An arginine projects from a helix of the target, organic hydroperoxide resistance protein from Alphaproteobacteria, into a cluster of acidic side chains on an antibody Fv. Nothing here is measured: structures and outcomes alike come from a model that predicts structure.

Target sequence: MRSRTAPYQTQVTALGGRSGAAASADGRLKLRLDGPRDPAGKGTNPEQLFAAAYAACFLSSLQRVARDEGVELAADSNVTASVGLGERLSVLLSVDLPGVAEEEAARLAAAAHRICPYSRAIRGNVEVRLSVA

Starting design: VH: EVQLVQSGAEVKKPGSSVKVSCKASGYTFTYYDISWVRQAPGQGLEWMGEILAYYGTTYYAQKFQGRVTITADESTSTAYMELSSLRSEDTAVYYCAREKDNDGNLAYWGQGTLVTVSS VL: NFMLTQPHSVSESPGKTVTISCTRSSGSIGFNPVQWYQQRPGSAPTTVIYRNSSRPSGVPDRFSGSIDSSSNSASLTISGLKTEDEADYYCQSHDNSTNAMVFGGGTKLTVL

Modelled complex:
């Protein structure tokens, strides 16, 4: 059985909503929020933050399952999370594993999706599609 | 071929515990949740909880919280469900089941284990 | 946390069509995909519909599923009824607030 890391807890406070700011208690995260359609806005938005978190976490899960199966991933392996917000969130995870055959990459992506904490948190609610490059 | 094979029927007295096993084969055991679902005679299906062996994480239905313990042994590809403080109302067939593709579809079921609780 | 409500029983003649409803008590039926299971006496359930309307391989195309946002319900429709369709049928969906699977109470289908 794989050891889980020690529980991690962090705190982020937002002010102003979608036009405002957010900061973590430890000061590592400091960002400005602006609406995506504000032409003068330079801040990020909740959908970009969710996409960044999910892409990073999913890539970490890919690295874990690849390691478990003895598959070495190239340093430029990457995940792109395409997040849309209509009535509800939607997600497309695009996986690019240079040097890994398409069939194997798809199998690794499917395995990562089953163990990824973000995938599990939205399981049964948000449709998540997987693709491989 | 995915298979889930459960331990045999049990007869228990009120106040005791039962532990049902579910041996999985035909797939990578740690990548899939195993759910436990029970069915009392003449009654509907009732989800009890699940485990993902990869992390050892469990979720339990609120009704069973405190009485059910679900575990997994990766080395034998076997999940276990233990129900304590048994009552006559716990008489049921207990199933293990696995989702096909992280989609909520319990596509694979064990054969069921009858647990009878009688005085 | 929500409940799924099904009629206790339905009956219909061979060759006819039956629809079994599954009504969600809170939150939209469209938020969480609905599965349907068939269970014959003495057997484990088997999936006949998943993700609202998809059929697993081997399930006849006379089984179909749908959802209706106006009534907040899912439906299992079986056309061309056969006596072998006599079974209990359960809908099921995921409850994100409790991380639980929720089953409907079940519907006994009698084919007369």
């Amino acid at each position: 059985m794989r050891s889980r890391t020690a529980p991690y807890q962090t705190q982020v406070t937002a002010l102003g909503g979608r036009s405002g700011a957010a900061a973590s208690a430890d000061g590592r995260l400091k960002l400005r929020l602006d609406g995506p359609r504000d032409p003068a806005g330079k801040g990020t938005n909740p959908e970009q933050l969710f996409a960044a978190a999910y892409a990073a976490c999913f890539l970490s899960s890919l690295q874990r399952v690849a390691r478990d199966e003895g598959v070495e991933l190239a340093a430029d392996s990457n995940v792109t999370a395409s997040v849309g917000l209509g009535e509800r969130l939607s997600v497309l995870l695009s996986v690019d594993l240079p040097g890994v055959a398409e069939e194997e990459a798809a199998r690794l992506a499917a395995a990562a999706h089953r163990i990824c904490p973000y995938s599990r948190a939205i399981r049964g609610n948000v449709e998540v599609r997987l693709s491989v490059a | 071929e995915v298979q889930l094979v459960q331990s045999g029927a049990e007869v228990k007295k009120p106040g005791s515990s039962v532990k049902v096993s579910c041996k999985a084969s035909g797939y990578t055991f740690t990548y899939y949740d195993i759910s436990w679902v029970r069915q009392a005679p003449g009654q509907g299906l009732e989800w009890m909880g699940e485990i993902l062996a990869y992390y050892g994480t469990t979720y339990y239905a609120q009704k069973f919280q405190g009485r059910v313990t679900i575990t997994a042994d990766e080395s034998t590809s076997t999940a276990y469900m233990e129900l304590s403080s048994l009552r006559s109302e716990d008489t049921a067939v207990y199933y293990c089941a696995r989702e096909k593709d992280n989609d909520g579809n319990l596509a694979y079921w064990g054969q069921g284990t009858l647990v009878t609780v009688s005085s | 946390n929500f409940m799924l409500t099904q009629p206790h029983s339905v009956s219909e003649s061979p060759g006819k069509t039956v629809t079994i409803s599954c009504t969600r008590s809170s939150g939209s039926i469209g938020f969480n995909p609905v599965q349907w299971y068939q269970q014959r006496p003495g057997s484990a359930p088997t999936t006949v519909i998943y993700r609202n309307s998809s059929r697993p391989s081997g399930v006849p195309d006379r089984f179909s599923g749908s959802i209706d946002s106006s009534s907040n319900s899912a439906s299992l429709t079986i056309s061309g009824l056969k006596t072998e369709d006599e079974a209990d049928y359960y809908c099921q969906s995921h409850d994100n607030s409790t991380n639980a699977m929720v089953f409907g109470g079940g519907t006994k289908l009698t084919v007369l």

That arginine is Arg123, and its partners are H:Asp33, H:Glu50 and H:Glu99. H: and L: mark the binder's heavy and light chains, and target residues have no prefix. Numbering is sequential along each chain. Every step begins from the current lead, initially the starting design.

Step 1. H:Tyr55 rests against Ile115 and hydrogen-bonds to its backbone, while H:Asn102 leans on Arg123. Up, down or flat: predicted binding after H:Y55D and H:N102G?

Result: Down sharply, so the lead is unchanged. The model finds no reliable pose. Lost packing is a plausible cause, but the substitutions cannot be judged separately.

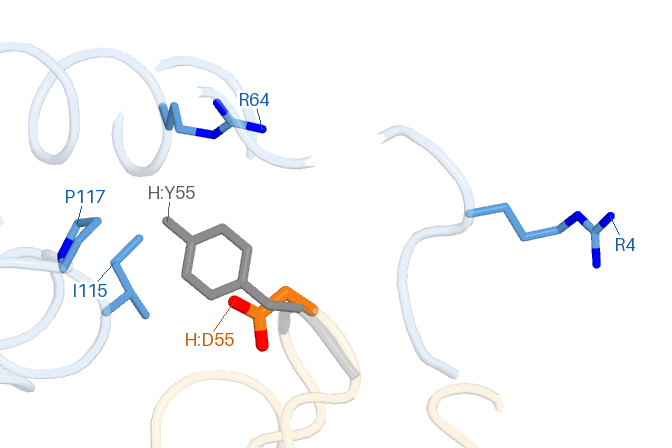
H:Y55D near Arg64, Ile115 and Pro117, with the old side chain gray, the new one orange and target residues blue. Here and below, any dashes link polar atoms that lie close in one sampled model; a bond that most other predictions lack is treated as absent in the text.

Step 2. H:Tyr31 contacts Val65 and Ala111 and hydrogen-bonds to Glu69, H:Tyr32 packs against and hydrogen-bonds to Arg114, and H:Leu52 touches Arg120. How would binding shift with H:Y31K, H:Y32E and H:L52E?

Result: It is predicted to weaken greatly, and the variant is dropped. No dependable pose emerges. The new charges look complementary to their target neighbours, but probably cannot replace the packing of rings and leucine.

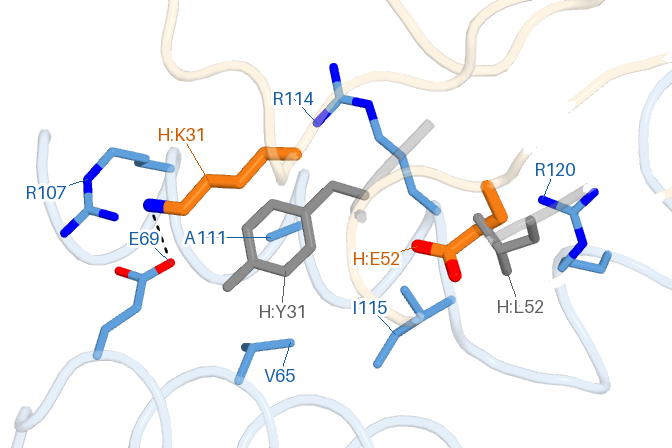
H:Y31K and H:L52E with Val65, Glu69, Ala111 and Arg120.

Step 3. L:His94 lies against Gly124. If the L:H94Y variant were made, would it lose grip on the target?

Result: No, its predicted grip stays about the same, and the lead stands. The tyrosine packs against and hydrogen-bonds to Arg123. That gain may be offset as H:Glu74 loses its salt bridge to Arg2 and L:Asn96 leaves Asn125.

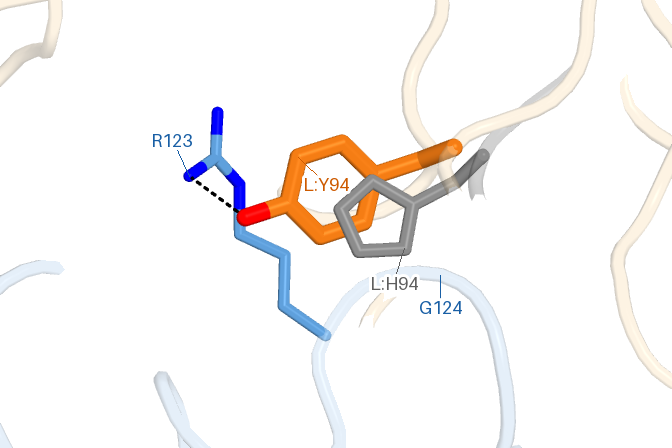
L:H94Y beside Arg123 and Gly124.

Step 4. H:Thr30 grazes Arg2, the backbone of L:Gly30 hydrogen-bonds to Arg88, and L:His94 still meets Gly124. Is binding up, down or flat after H:T30K, L:G30R and L:H94Y?

Result: Up in the prediction, and all three enter the current lead. H:Lys30 forms a salt bridge with Asp68, L:Arg30 only brushes Arg88, and L:Tyr94 engages Arg123 while also covering Gly124. H:Tyr31 adds packing against Glu69, though contacts with Arg2 are lost. Since L:H94Y alone is neutral, the gain probably involves the other substitutions or the combination.

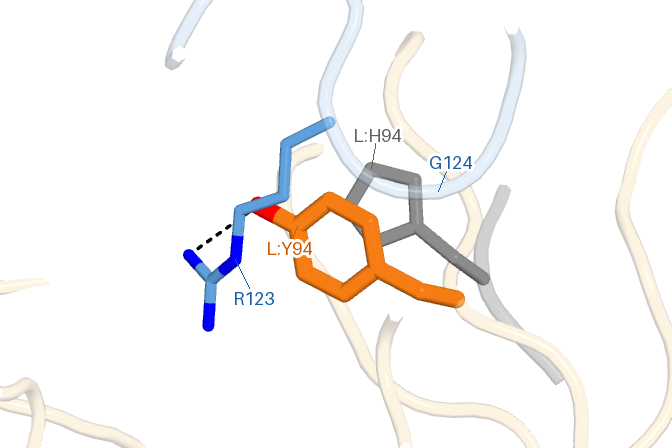
The L:H94Y substitution with Arg123 and Gly124.

Step 5. L:Asn32 hydrogen-bonds to the backbone of Gly124, and L:Pro33 hardly reaches Gly124 and Asn125. How would binding shift if the binder took on L:N32Q and L:P33Q?

Result: It is expected to strengthen, and both are kept. L:Gln32 makes little contact, but L:Gln33 settles against Gly124 with a hydrogen bond between their backbones. H:Asp33 and H:Glu99 also gain salt bridges to Arg114. Proline has no amide hydrogen and restricts the backbone, so its removal may help the loops pair, although neither substitution is tested alone.

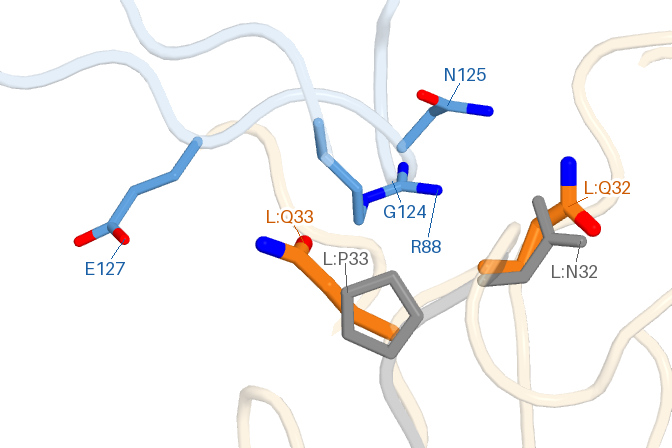
L:P33Q and L:N32Q with Arg88, Gly124, Asn125 and Glu127.

Step 6. H:Glu50 forms a salt bridge with Arg123. Would an H:E50Y variant lose grip?

Result: Yes, its modelled grip loosens, so glutamate stays. Tyrosine still hydrogen-bonds to Arg123, but the salt bridges from H:Asp33 and H:Glu99 to Arg114 disappear. A neutral hydroxyl is probably a poorer partner than a carboxylate for this positively charged patch.

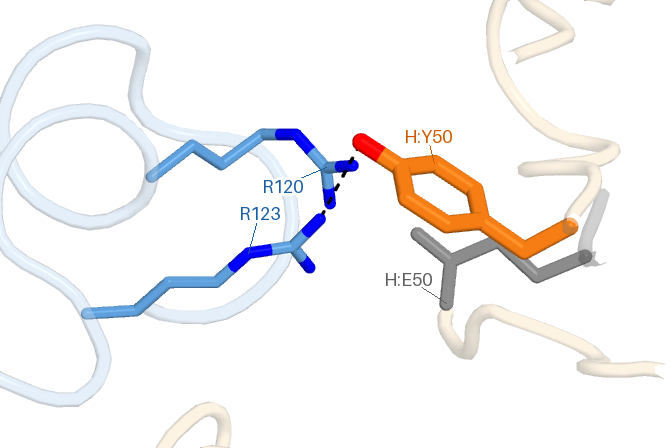
H:E50Y near Arg120 and Arg123.

Step 7. H:Tyr31 sits against Val65, Glu69 and Ala111, the backbone of H:Asp101 hydrogen-bonds to Arg114, and L:Tyr94 holds Arg123. Up, down or flat: binding after H:Y31M, H:D101Y and L:Y94W?

Result: Far down, by the model's estimate, and none is retained. The binder cannot be placed with confidence, so its new contacts are unknown. Losing the hydrogen-bonding tyrosines may matter, as may the added bulk at H:101.

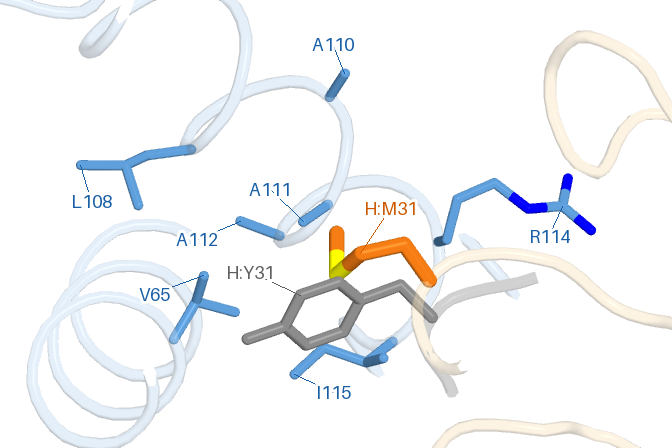
H:Y31M laid onto the lead's pose, among Val65, Ala111, Arg114 and Ile115.

Step 8. In the current lead, H:Lys30 now only skims Asp68, while H:Tyr31 keeps its packing and its hydrogen bond to Glu69. How would binding respond to H:K30Q and H:Y31G?

Result: It is predicted to fall steeply, and the lead holds. There is no trustworthy pose to inspect. Glycine removes a well-packed ring, which seems a likelier cause than losing a marginal lysine contact, though the two are not separated.

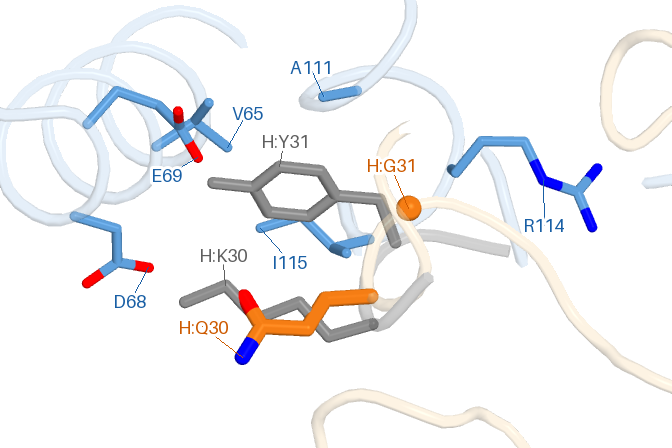
H:Y31G and H:K30Q overlaid on the lead's pose, with Val65, Asp68, Glu69 and Ala111.

Step 9. L:Gln33 touches Gly124 and pairs with its backbone. If the L:Q33F variant were made, would it lose grip?

Result: No, its computed grip tightens, making it the current lead. Phenylalanine preserves the backbone bond and lies along Gly124, Asn125, Val126 and Glu127. L:Arg51 gains packing against Glu127, while L:Phe31 gives up a backbone hydrogen bond to Asn125. The flat ring probably helps by covering more of this target loop.

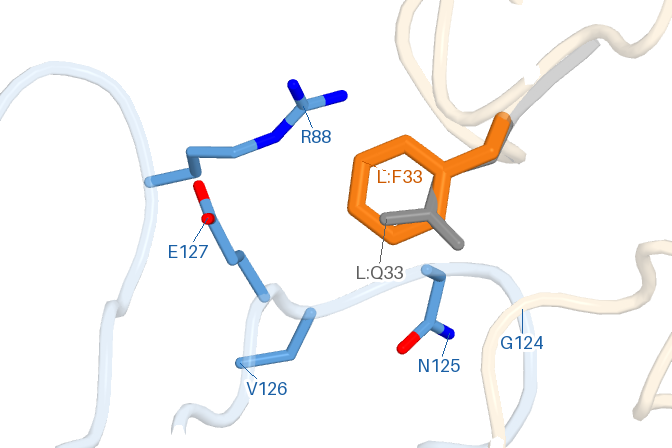
L:Q33F with Arg88 and the stretch from Gly124 to Glu127.

Step 10. H:Asp33 forms salt bridges with Arg114, Arg120 and Arg123, L:Phe33 covers the target loop, and L:Arg51 pairs with Glu127. Is binding up, down or flat after H:D33E, L:F33L and L:R51H?

Result: Predicted binding is down by a wide margin, and the set is discarded. H:Glu33 keeps Arg120 and Arg123 but misses Arg114. L:Leu33 retains the backbone bond yet covers only Gly124 and Asn125, and L:His51 makes no lasting contact. Each substitution sheds interactions, so all may contribute despite looking conservative.

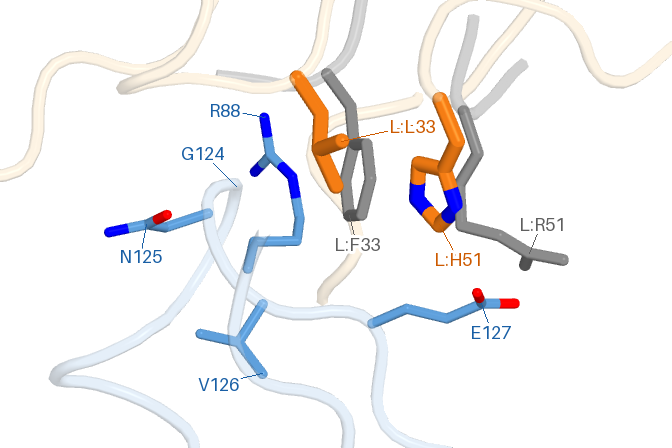
L:F33L and L:R51H beside Gly124, Asn125, Val126 and Glu127.

Step 11. L:Phe33 spans Gly124 through Glu127. How would binding shift if the binder took on L:F33Y?

Result: The model expects it to weaken, so phenylalanine remains. Tyrosine keeps Gly124 and Asn125, reaches Arg88 and hydrogen-bonds to the backbone of Glu127. However, it stops packing against Val126 and Glu127, and L:Arg51 loses its packing on Glu127 too. Accommodating the hydroxyl probably shifts the ring, costing more than the new bond returns.

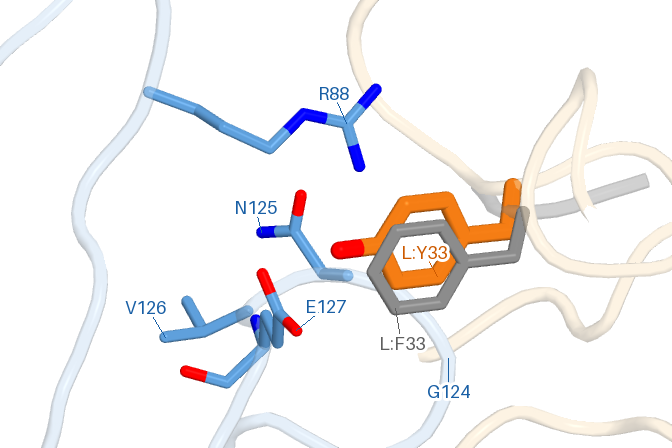
L:F33Y among Arg88, Gly124, Asn125, Val126 and Glu127.

Step 12. H:Asp101 hydrogen-bonds to Arg114 through its own backbone, and H:Asp103 scarcely meets Gly124. Would a variant with H:D101W and H:D103N lose grip?

Result: Yes, its predicted grip loosens, and neither is kept. H:Trp101 preserves the backbone bond and reaches Leu130, while H:Asn103 stays peripheral. H:Asn102 trades its hydrogen bond with Arg114 for one with His113. The contacts do not clearly explain the decline, though removing negative charge near the target's arginines may play a part.

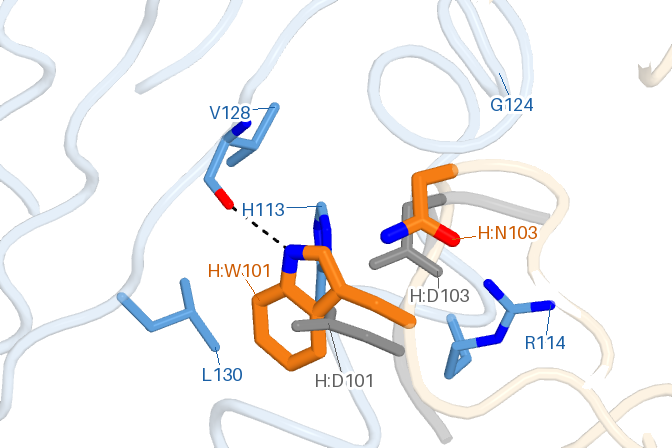
H:D101W and H:D103N with His113, Arg114, Gly124 and Leu130.

Step 13. H:Tyr31 nestles against Val65, Glu69 and Ala111, whereas H:Asp103 just grazes Gly124. Up, down or flat: binding after H:Y31E and H:D103G?

Result: Down heavily in the prediction, leaving the lead as it is. No convincing pose is found. Glutamate would replace ring packing with a negative charge beside Glu69, a plausible penalty, but the glycine could also unsettle its own loop.

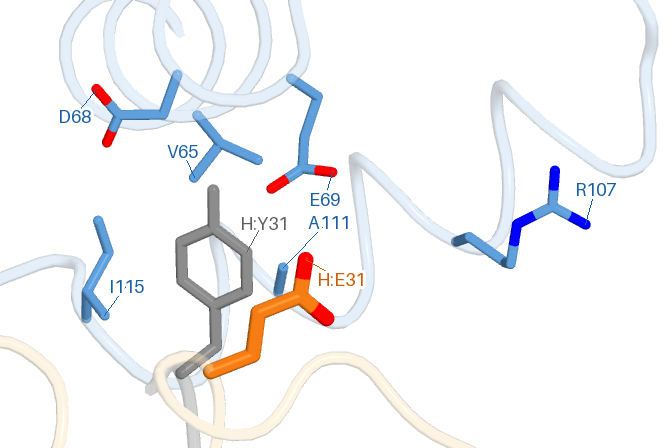
H:Y31E superimposed on the lead's pose, near Val65, Asp68, Glu69 and Ala111.

Step 14. H:Tyr31 hydrogen-bonds to Glu69, while H:Asp103 and H:Gly104 make only glancing contact with Gly124. How would binding shift with H:Y31F, H:D103L and H:G104I?

Result: It is predicted to weaken greatly, and the variant is set aside. H:Phe31 contacts Glu69, Arg107 and Ala111 but loses Val65 and the hydrogen bond. H:Leu103 presses against His113, Arg114 and Arg123, and its backbone bonds to Arg123, while H:Ile104 finds no stable partner. Salt bridges form from H:Lys30 to Glu69 and H:Glu50 to Arg120, but those from H:Asp33 to Arg114 and H:Glu99 to Arg123 break, as does the H:Tyr55 bond to Ile115. The missing hydroxyl, the bulkier loop or both may be displacing the binder.

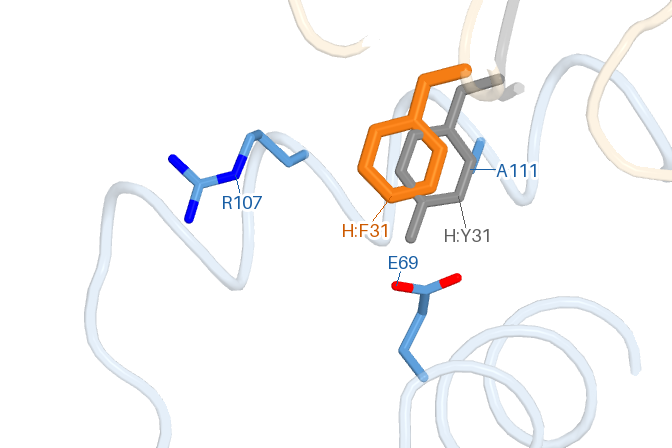
H:Y31F near Glu69, Arg107 and Ala111, with the earlier binder laid onto the new pose.

The best design overall is the lead from step 9, which has a confidently modelled interface and is predicted to bind far better than the start. It differs from the start by H:T30K, L:G30R, L:N32Q, L:P33F and L:H94Y.

Final design: VH: EVQLVQSGAEVKKPGSSVKVSCKASGYTFKYYDISWVRQAPGQGLEWMGEILAYYGTTYYAQKFQGRVTITADESTSTAYMELSSLRSEDTAVYYCAREKDNDGNLAYWGQGTLVTVSS VL: NFMLTQPHSVSESPGKTVTISCTRSSGSIRFQFVQWYQQRPGSAPTTVIYRNSSRPSGVPDRFSGSIDSSSNSASLTISGLKTEDEADYYCQSYDNSTNAMVFGGGTKLTVL

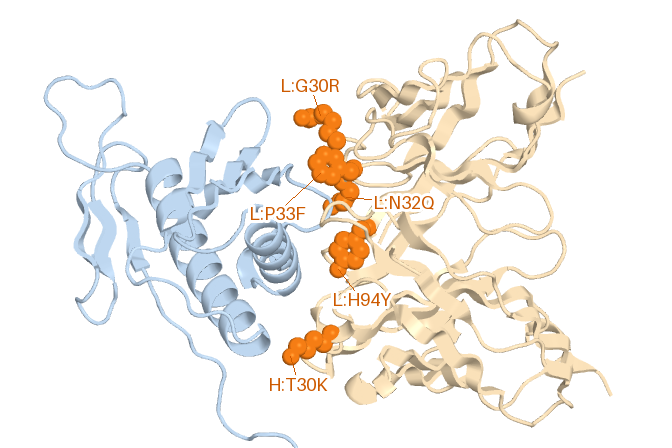
The whole final complex, with the target pale blue, the binder pale orange and side chains that differ from the start as orange spheres.

The predictions favor a binder that meets Arg114, Arg120 and Arg123 with acids: aspartate at H:33 and glutamate at H:50 and H:99. Around them, tyrosines supply both packing and hydrogen bonds, with H:Tyr31 at Val65, Glu69 and Ala111, and H:Tyr54 and H:Tyr55 around Arg64, Asp68 and Ile115. L:Tyr94 also engages Arg123, though it brings no predicted gain alone. The loop from Gly124 to Glu127 is best served by backbone pairing and a plain phenyl ring at L:33, with L:Arg51 opposite Glu127.

The clearest things to avoid, each tested singly, are tyrosine in place of H:Glu50 or L:Phe33. Every variant that replaces H:Tyr31 fares far worse, although each carries other substitutions too. With the same caveat, the predictions disfavor removing the aspartates at H:101 and H:103 or exchanging well-packed side chains for charged ones.